Q: The target is a WhiB family transcriptional regulator from Streptomyces cyaneofuscatus.

Target sequence: MSIDAFFRGDGETDIEWAPRRTAALRLCAGCPVRAACEELALRDGEGDPDTDEIVRGGLTGPELAAARAAHAVRLAVAVDADRDTEGSQLDALMTERHALAIASTERVRDGKRVPAAVVQQEQNAKVRTLNLLITQARTARRTRAGWGVAA

Starting minibinder: SLKEDREELLSEVDGLREEVKGMSKEEVEEFIEEKYKEAKAELREKIEDYFSKYGSGNPLKDERIIDIIFDDITDEILEVFDSIRADHARSQ

Co-folded model of the target and the binder:
Amino acid sequence: MSIDAFFRGDGETDIEWAPRRTAALRLCAGCPVRAACEELALRDGEGDPDTDEIVRGGLTGPELAAARAAHAVRLAVAVDADRDTEGSQLDALMTERHALAIASTERVRDGKRVPAAVVQQEQNAKVRTLNLLITQARTARRTRAGWGVAA
Amino acid sequence: SLKEDREELLSEVDGLREEVKGMSKEEVEEFIEEKYKEAKAELREKIEDYFSKYGSGNPLKDERIIDIIFDDITDEILEVFDSIRADHARSQ
Repeated sequence: MSIDAFFRGDGETDIEWAPRRTAALRLCAGCPVRAACEELALRDGEGDPDTDEIVRGGLTGPELAAARAAHAVRLAVAVDADRDTEGSQLDALMTERHALAIASTERVRDGKRVPAAVVQQEQNAKVRTLNLLITQARTARRTRAGWGVAA
Repeated sequence: SLKEDREELLSEVDGLREEVKGMSKEEVEEFIEEKYKEAKAELREKIEDYFSKYGSGNPLKDERIIDIIFDDITDEILEVFDSIRADHARSQ
């Protein structure tokens, strides 16, 4: 069963969608990770009370919307906790990057002084790696930032 | 100053919000990709020009600071483009 089995197609009528929706619901009912899938869909903000275009976690779009409303406070706390964890990880990466930016170039290896330019090149390579990781973390946070943000 | 150059670049990117009106979602993504590449190239040039005039005199030390500033301002540019995408999607 392809991932498209859980999404109503563009132009698909209610008559065409209904049996496919029922099949998707049956697949979810037998899934050992159904509750986890439901929780992820709720945290992602999926579901619309007025449209029936999706099945996630054994629930239709309207059912997901109703469940999200029923658990709104708990879900907001869970999303905020996930954001705080991601923020801490980003802060740690930026702290490490700052430490490298101001780090000494004095290094001794095997009893010999390493040339300052070699140390600086190694530090610069590490900064570039950290910048990549920071960019990845920022992208992930930005994708989620619209969830629950009022500003 | 570098601060002024940053503010000018971010304002210029923010102004692109008007240019995406009337575009399809696919046209907006193609436009943003092109403008993002242009903004990054301009940013890099401005940062490197600043350090050519006011840097420490140690090119390897300056290189890491340039990379850090570039990465951080690039993130700000991406935030403006994400805002433009969101406004466009809401207007459709």

A: All structures and outcomes here are computed rather than measured, with each effect found by comparing predicted interfaces.

Q: The first swap is isoleucine 68 to threonine, in the binder's third helix. Ile68 rests against the target's Arg97 and Val127. What happens?

A: Predicted binding is reduced, and the starting design remains the current lead. The variant cannot be placed reliably on the target, so its contacts are unknown. Threonine is smaller and more polar, and probably covers Val127 and the hydrocarbon part of Arg97 less well.

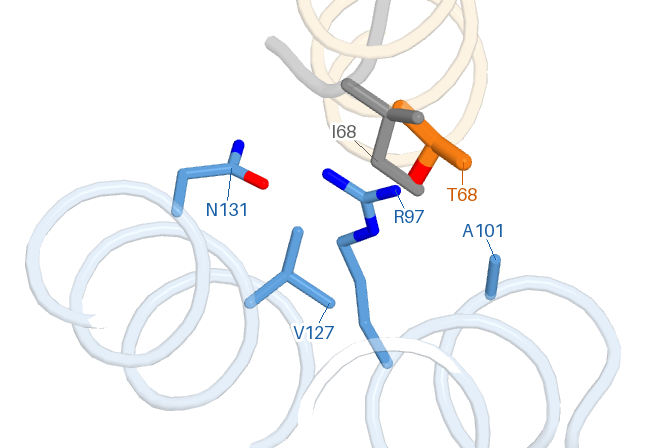
Isoleucine 68 to threonine near the target's Arg97 and Val127, with the old side chain gray, the new one orange and target residues blue. Only one of the repeated predictions is pictured each time, with dashes for its possible hydrogen bonds; the text follows the consensus of the predictions, so the two can differ.

Q: What about glutamate 63 to lysine? In the same helix, Glu63 hydrogen-bonds to the target's Asn124 and forms a salt bridge with its Arg128.

A: Computed binding goes down sharply, so the swap is dropped. Again no trustworthy binding arrangement emerges. Reversing the charge likely turns an attraction to Arg128 into a repulsion.

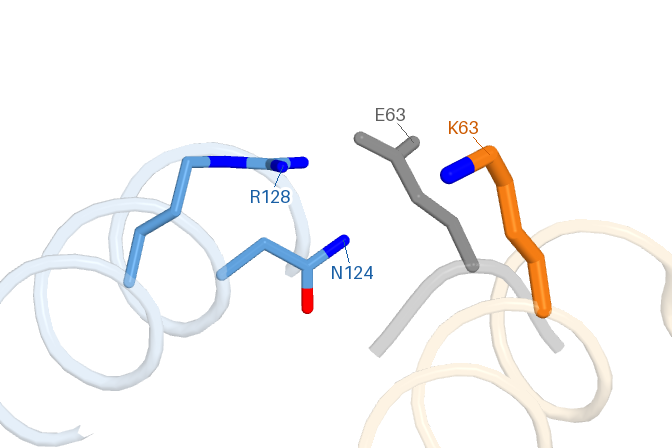
Glutamate 63 to lysine, with the target's Asn124 and Arg128.

Q: Next door is arginine 64 to methionine. Arg64 hydrogen-bonds to the target's Gln123, Asn124 and Leu100 backbone, and leans against Ala101 and Gln123. How does that fare?

A: The predicted effect is strongly positive, and this variant becomes the current lead. Met64 lies against the target's Ala101, Asn124 and Val127. The binder shifts position, and its Glu63 loses the salt bridge to Arg128. This partly nonpolar patch plausibly suits a flexible, uncharged chain better than arginine, whose hydrogen bonds may not repay the cost of drawing a charge out of water.

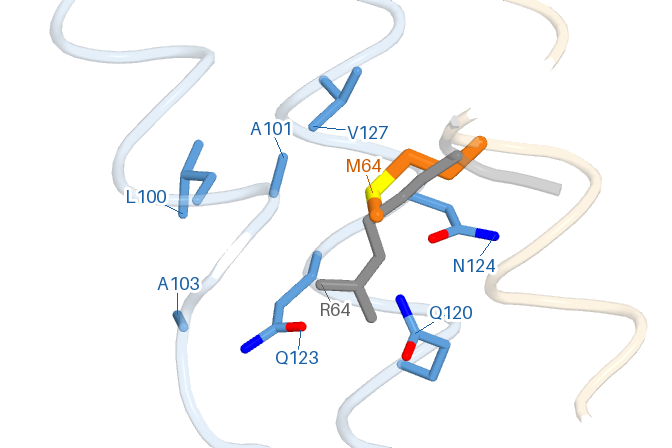
Arginine 64 to methionine, with target residues including Leu100, Ala101, Gln123, Asn124 and Val127.

Q: With Met64 now against the target's Ala101, Asn124 and Val127, what does methionine 64 to leucine do?

A: It reduces predicted binding, so methionine stays. Leu64 meets the same target residues, and the binder's Glu63 regains its bridge to Arg128, so the contacts alone do not explain the loss. Leucine's shorter, branched shape may fit less snugly.

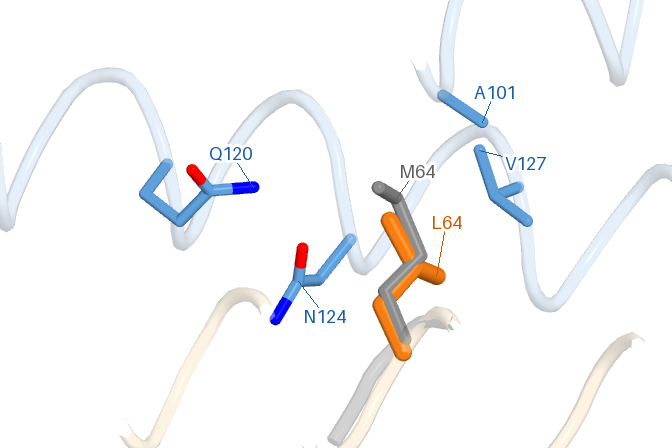
Methionine 64 to leucine near the target's Ala101, Asn124 and Val127, with the old binder overlaid on the new pose.

Q: And isoleucine 68 to glutamine? In the current lead, Ile68 still sits against the target's Arg97 and Val127.

A: The predicted effect is strongly negative, and Ile68 is kept. The model finds no dependable placement for this variant. Glutamine is longer than threonine and threonine is smaller than isoleucine, yet both polar replacements lose ground, suggesting that this spot needs nonpolar bulk.

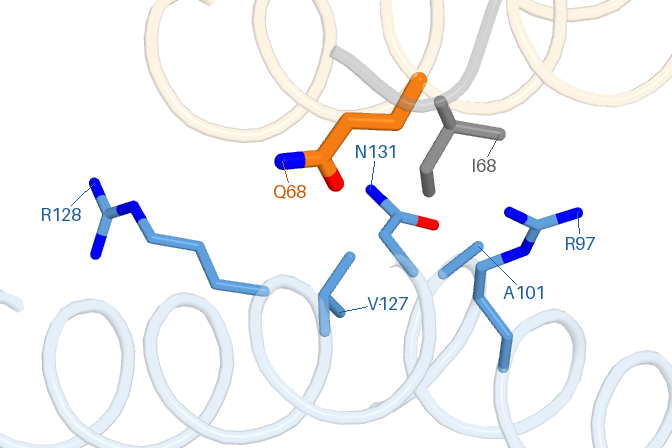
Isoleucine 68 to glutamine, with target residues including Arg97 and Val127.

Q: How about lysine 61 to glutamate? Lys61, also in the third helix, only grazes the target's Ala101 and Gln120.

A: Computed binding goes down, and the current lead stands. Glu61 just brushes Gln120, while the binder's Glu63 and Asp67 both gain salt bridges to the target's Arg128. These contacts do not account for the decline, and they show that extra salt bridges need not mean a better prediction.

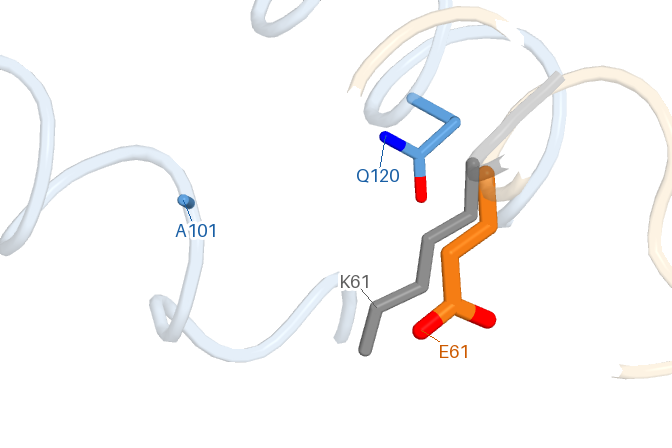
Lysine 61 to glutamate, with the target's Ala101 and Gln120.

Q: Further along the helix comes aspartate 71 to valine. Asp71 starts out bridging the target's Arg97 and Arg138, but in the current lead it has only faint contact with Asn131, Thr135 and Arg138. What is the result?

A: Predicted binding is improved, and Val71 joins Met64 in the current lead. The valine settles against the target's Asn131. After the binder's shift, the aspartate probably sits at the interface without a good partner for its charge, so a compact neutral residue is easier to accommodate.

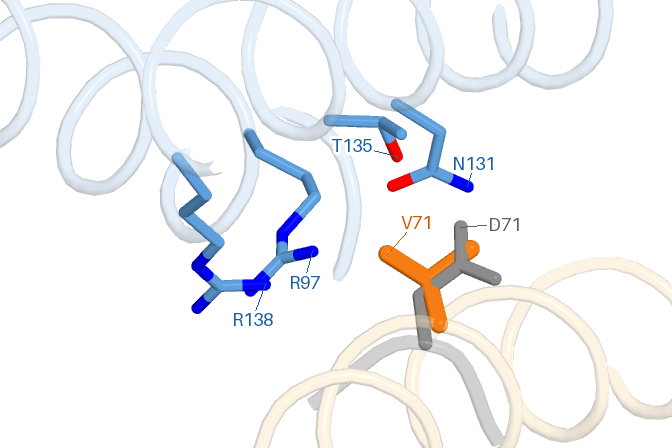
Aspartate 71 to valine, with the target's Arg97, Asn131, Thr135 and Arg138.

Q: What comes of lysine 61 to methionine, where the lysine still skims the target's Ala101 and Gln120?

A: The predicted effect is negative, so Lys61 remains. Met61 makes only glancing contact with Gln120. Like glutamate, it gives up the positive charge and the faint touch on Ala101, but such thin contacts offer no firm explanation. The lysine might help the binder hold its own shape.

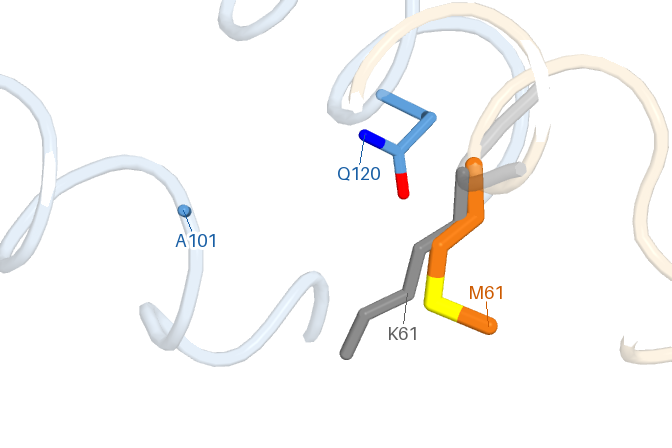
Lysine 61 to methionine, with the target's Ala101 and Gln120.

Q: Now take aspartate 82 to asparagine. Late in the helix, Asp82 forms a salt bridge with the target's Arg142 and touches Trp147 in a target loop.

A: Predicted binding is essentially unchanged, and the current lead keeps Asp82. Asn82 rests against Arg142, without the salt bridge or the Trp147 contact. At the edge of the interface, where water likely screens the charges, that pairing seems to add little.

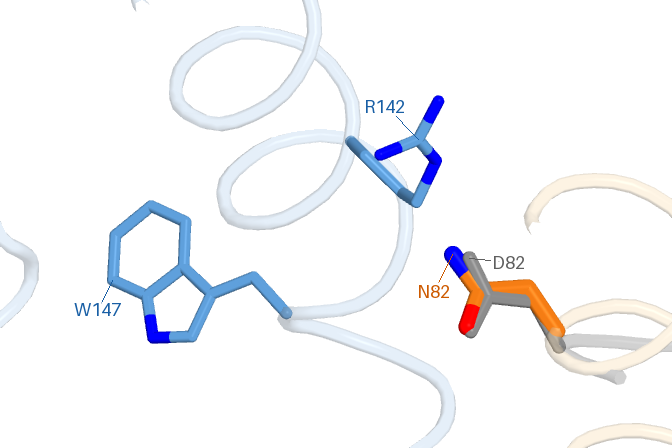
Aspartate 82 to asparagine, with the target's Arg142 and Trp147.

Q: What about aspartate 72 to phenylalanine? Midway along the interface, Asp72 forms salt bridges with the target's Arg97 and Arg138.

A: Computed binding falls steeply, and the swap is discarded. Phe72 makes no lasting contact with the target. The small acid probably anchors the helix by pairing with both arginines, which a bulky neutral ring cannot do. Lost charge and added size could both contribute.

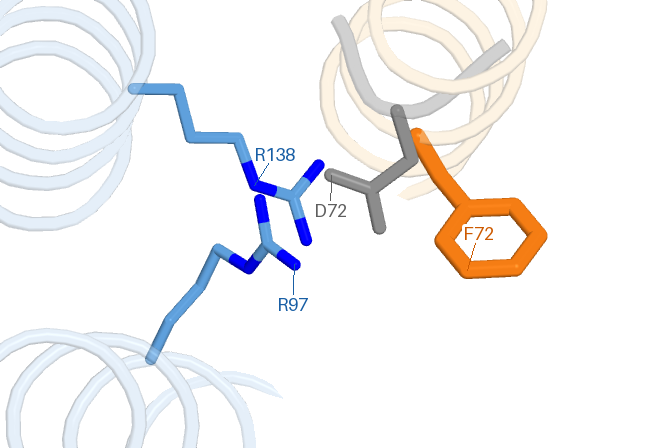
Aspartate 72 to phenylalanine, with the target's Arg97 and Arg138.

Q: How does glutamate 63 to tyrosine turn out? In the current lead, Glu63 has just a light touch on the target's Asn124.

A: Computed binding holds about level, so Glu63 stays. Tyr63 finds no consistent target partner, and the binder's Leu60 loses contact with the target's Gln121. With the Arg128 bridge already gone, the glutamate seems to have little left to give up. The earlier lysine differs both in bringing a positive charge and in being tried while that bridge is intact.

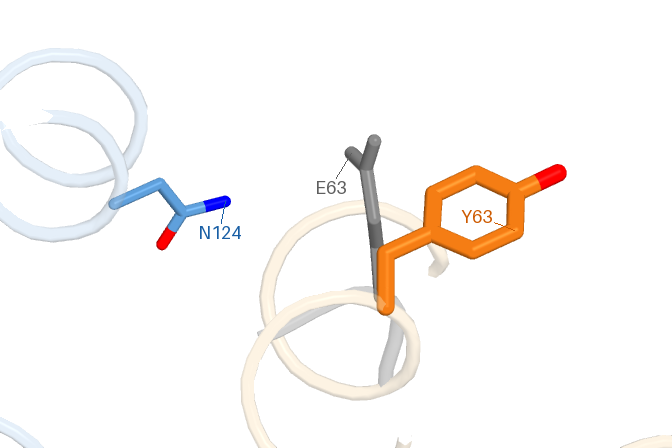
Glutamate 63 to tyrosine, with the target's Asn124.

Q: And valine 71 to threonine, with Val71 lying against the target's Asn131?

A: The predicted effect is about neutral, and valine is retained. Thr71 also meets Asn131. The binder's Asp75 trades its salt bridge to the target's Arg142 for contact and a hydrogen bond with Thr135, and the binder's Glu79 replaces Leu78 against Arg142. Threonine has nearly valine's shape, so the advantage over aspartate likely comes from being compact, branched and uncharged, rather than strictly nonpolar.

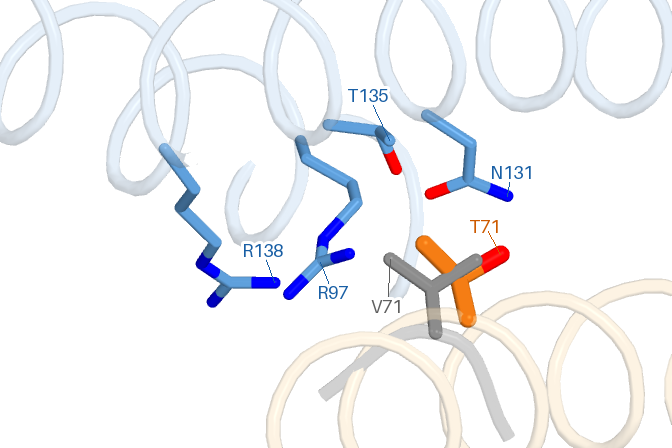
Valine 71 to threonine, with the target's Arg97, Asn131, Thr135 and Arg138.

Q: What does methionine 64 to phenylalanine give? Met64 still covers the target's Ala101, Asn124 and Val127.

A: Predicted binding is reduced, leaving Met64 in place. The ring keeps those contacts and also reaches the target's Leu100 and Gln123, while the binder's Glu63 again bridges to Arg128. Touching more of the target does not guarantee a better fit. Together with leucine, this suggests the site prefers methionine's slender, adaptable chain to a branched or rigid one.

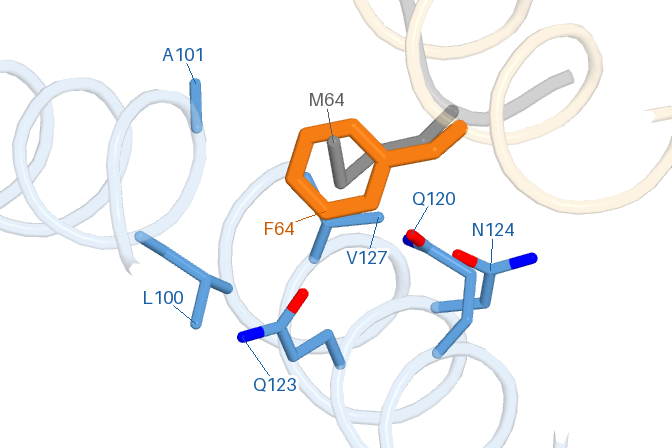
Methionine 64 to phenylalanine, with target residues including Leu100, Ala101, Gln123, Asn124 and Val127.

Q: Consider leucine 60 to glutamine. At the near end of the interface, Leu60 nestles against the target's Ala117, Gln120 and Gln121, with a backbone hydrogen bond to Asn124.

A: There is no clear change in predicted binding, and the current lead keeps Leu60. Gln60 holds on to the Gln120 contact and the backbone bond, but loses Ala117 and Gln121. This mostly polar patch seems to accept either side chain, perhaps because the backbone bond survives.

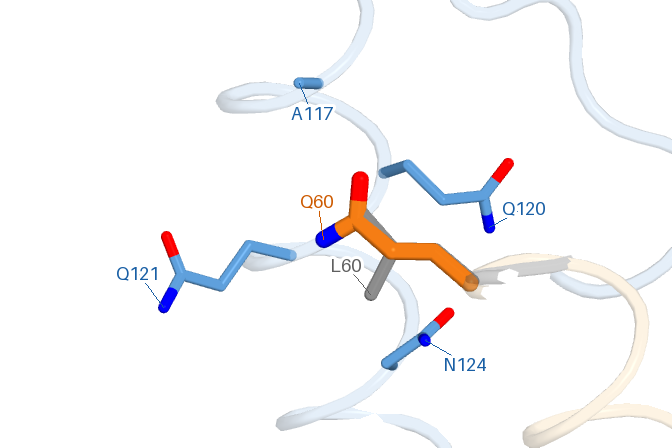
Leucine 60 to glutamine, with the target's Ala117, Gln120, Gln121 and Asn124.

Q: What of alanine 86 to glycine? Near the far end of the helix, Ala86 only brushes the target's Trp147.

A: Computed binding stays about the same, and alanine is kept. Gly86 has no persistent contact with the target. The lost methyl group probably contributes little out on this fringe.

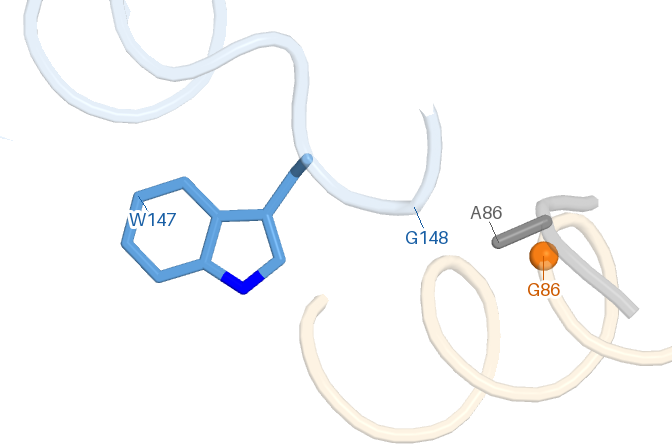
Alanine 86 to glycine, with the target's Trp147 and Gly148.

Q: And aspartate 75 to glutamate? Asp75 lies against the target's Arg138 and forms salt bridges with it and Arg142.

A: The swap leaves predicted binding roughly unchanged, so Asp75 stays. Glu75 still touches Arg138 but bridges only to Arg142. Keeping a negative charge near these flexible arginines may matter more than its exact reach.

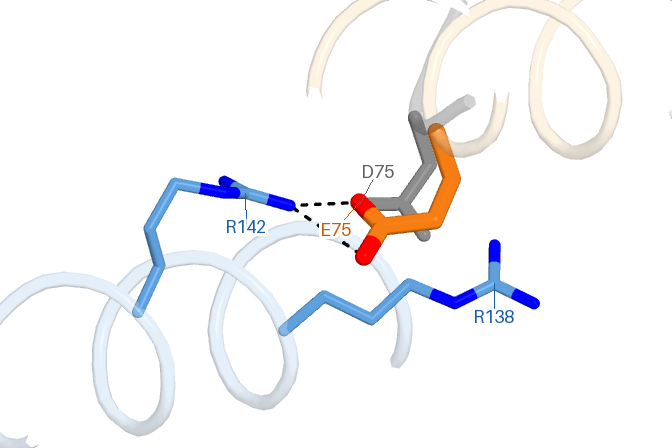
Aspartate 75 to glutamate, with the target's Arg138 and Arg142.

Q: Which design comes out best overall?

A: The one carrying arginine 64 to methionine and aspartate 71 to valine. Its predicted binding is greatly improved over the start, and its interface is modelled with confidence.

Final sequence: SLKEDREELLSEVDGLREEVKGMSKEEVEEFIEEKYKEAKAELREKIEDYFSKYGSGNPLKDEMIIDIIFVDITDEILEVFDSIRADHARSQ

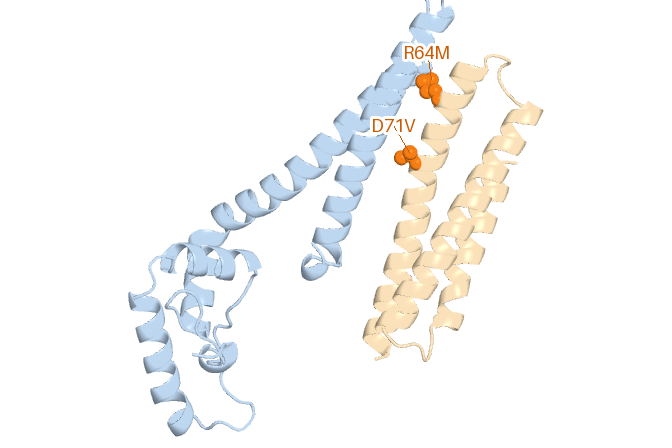
The whole final complex, with the target pale blue, the binder pale orange and the side chains that differ from the start as orange spheres.

Q: What does this target want from a binder?

A: The predictions favor a helix that presents uncharged side chains followed by acidic ones. Binder positions 64, 68 and 72 appear to carry the interface: flexible methionine against the target's Ala101, Asn124 and Val127, nonpolar isoleucine against its Arg97 and Val127, and aspartate paired with its Arg97 and Arg138. Position 71 does best with a small, neutral, branched residue beside the target's Asn131. Either acid serves at 75, though no neutral residue is tested there, and lysine is preferred at 61 for unclear reasons. Positions 60, 82 and 86 tolerate the swaps tried, as does 63 with tyrosine once Met64 is present.

The predictions argue against polar residues at 68, a bulky neutral ring at 72, and arginine, leucine or phenylalanine at 64. They also disfavor aspartate at 71 alongside Met64 and, at least in the starting design, lysine at 63 facing the target's Arg128.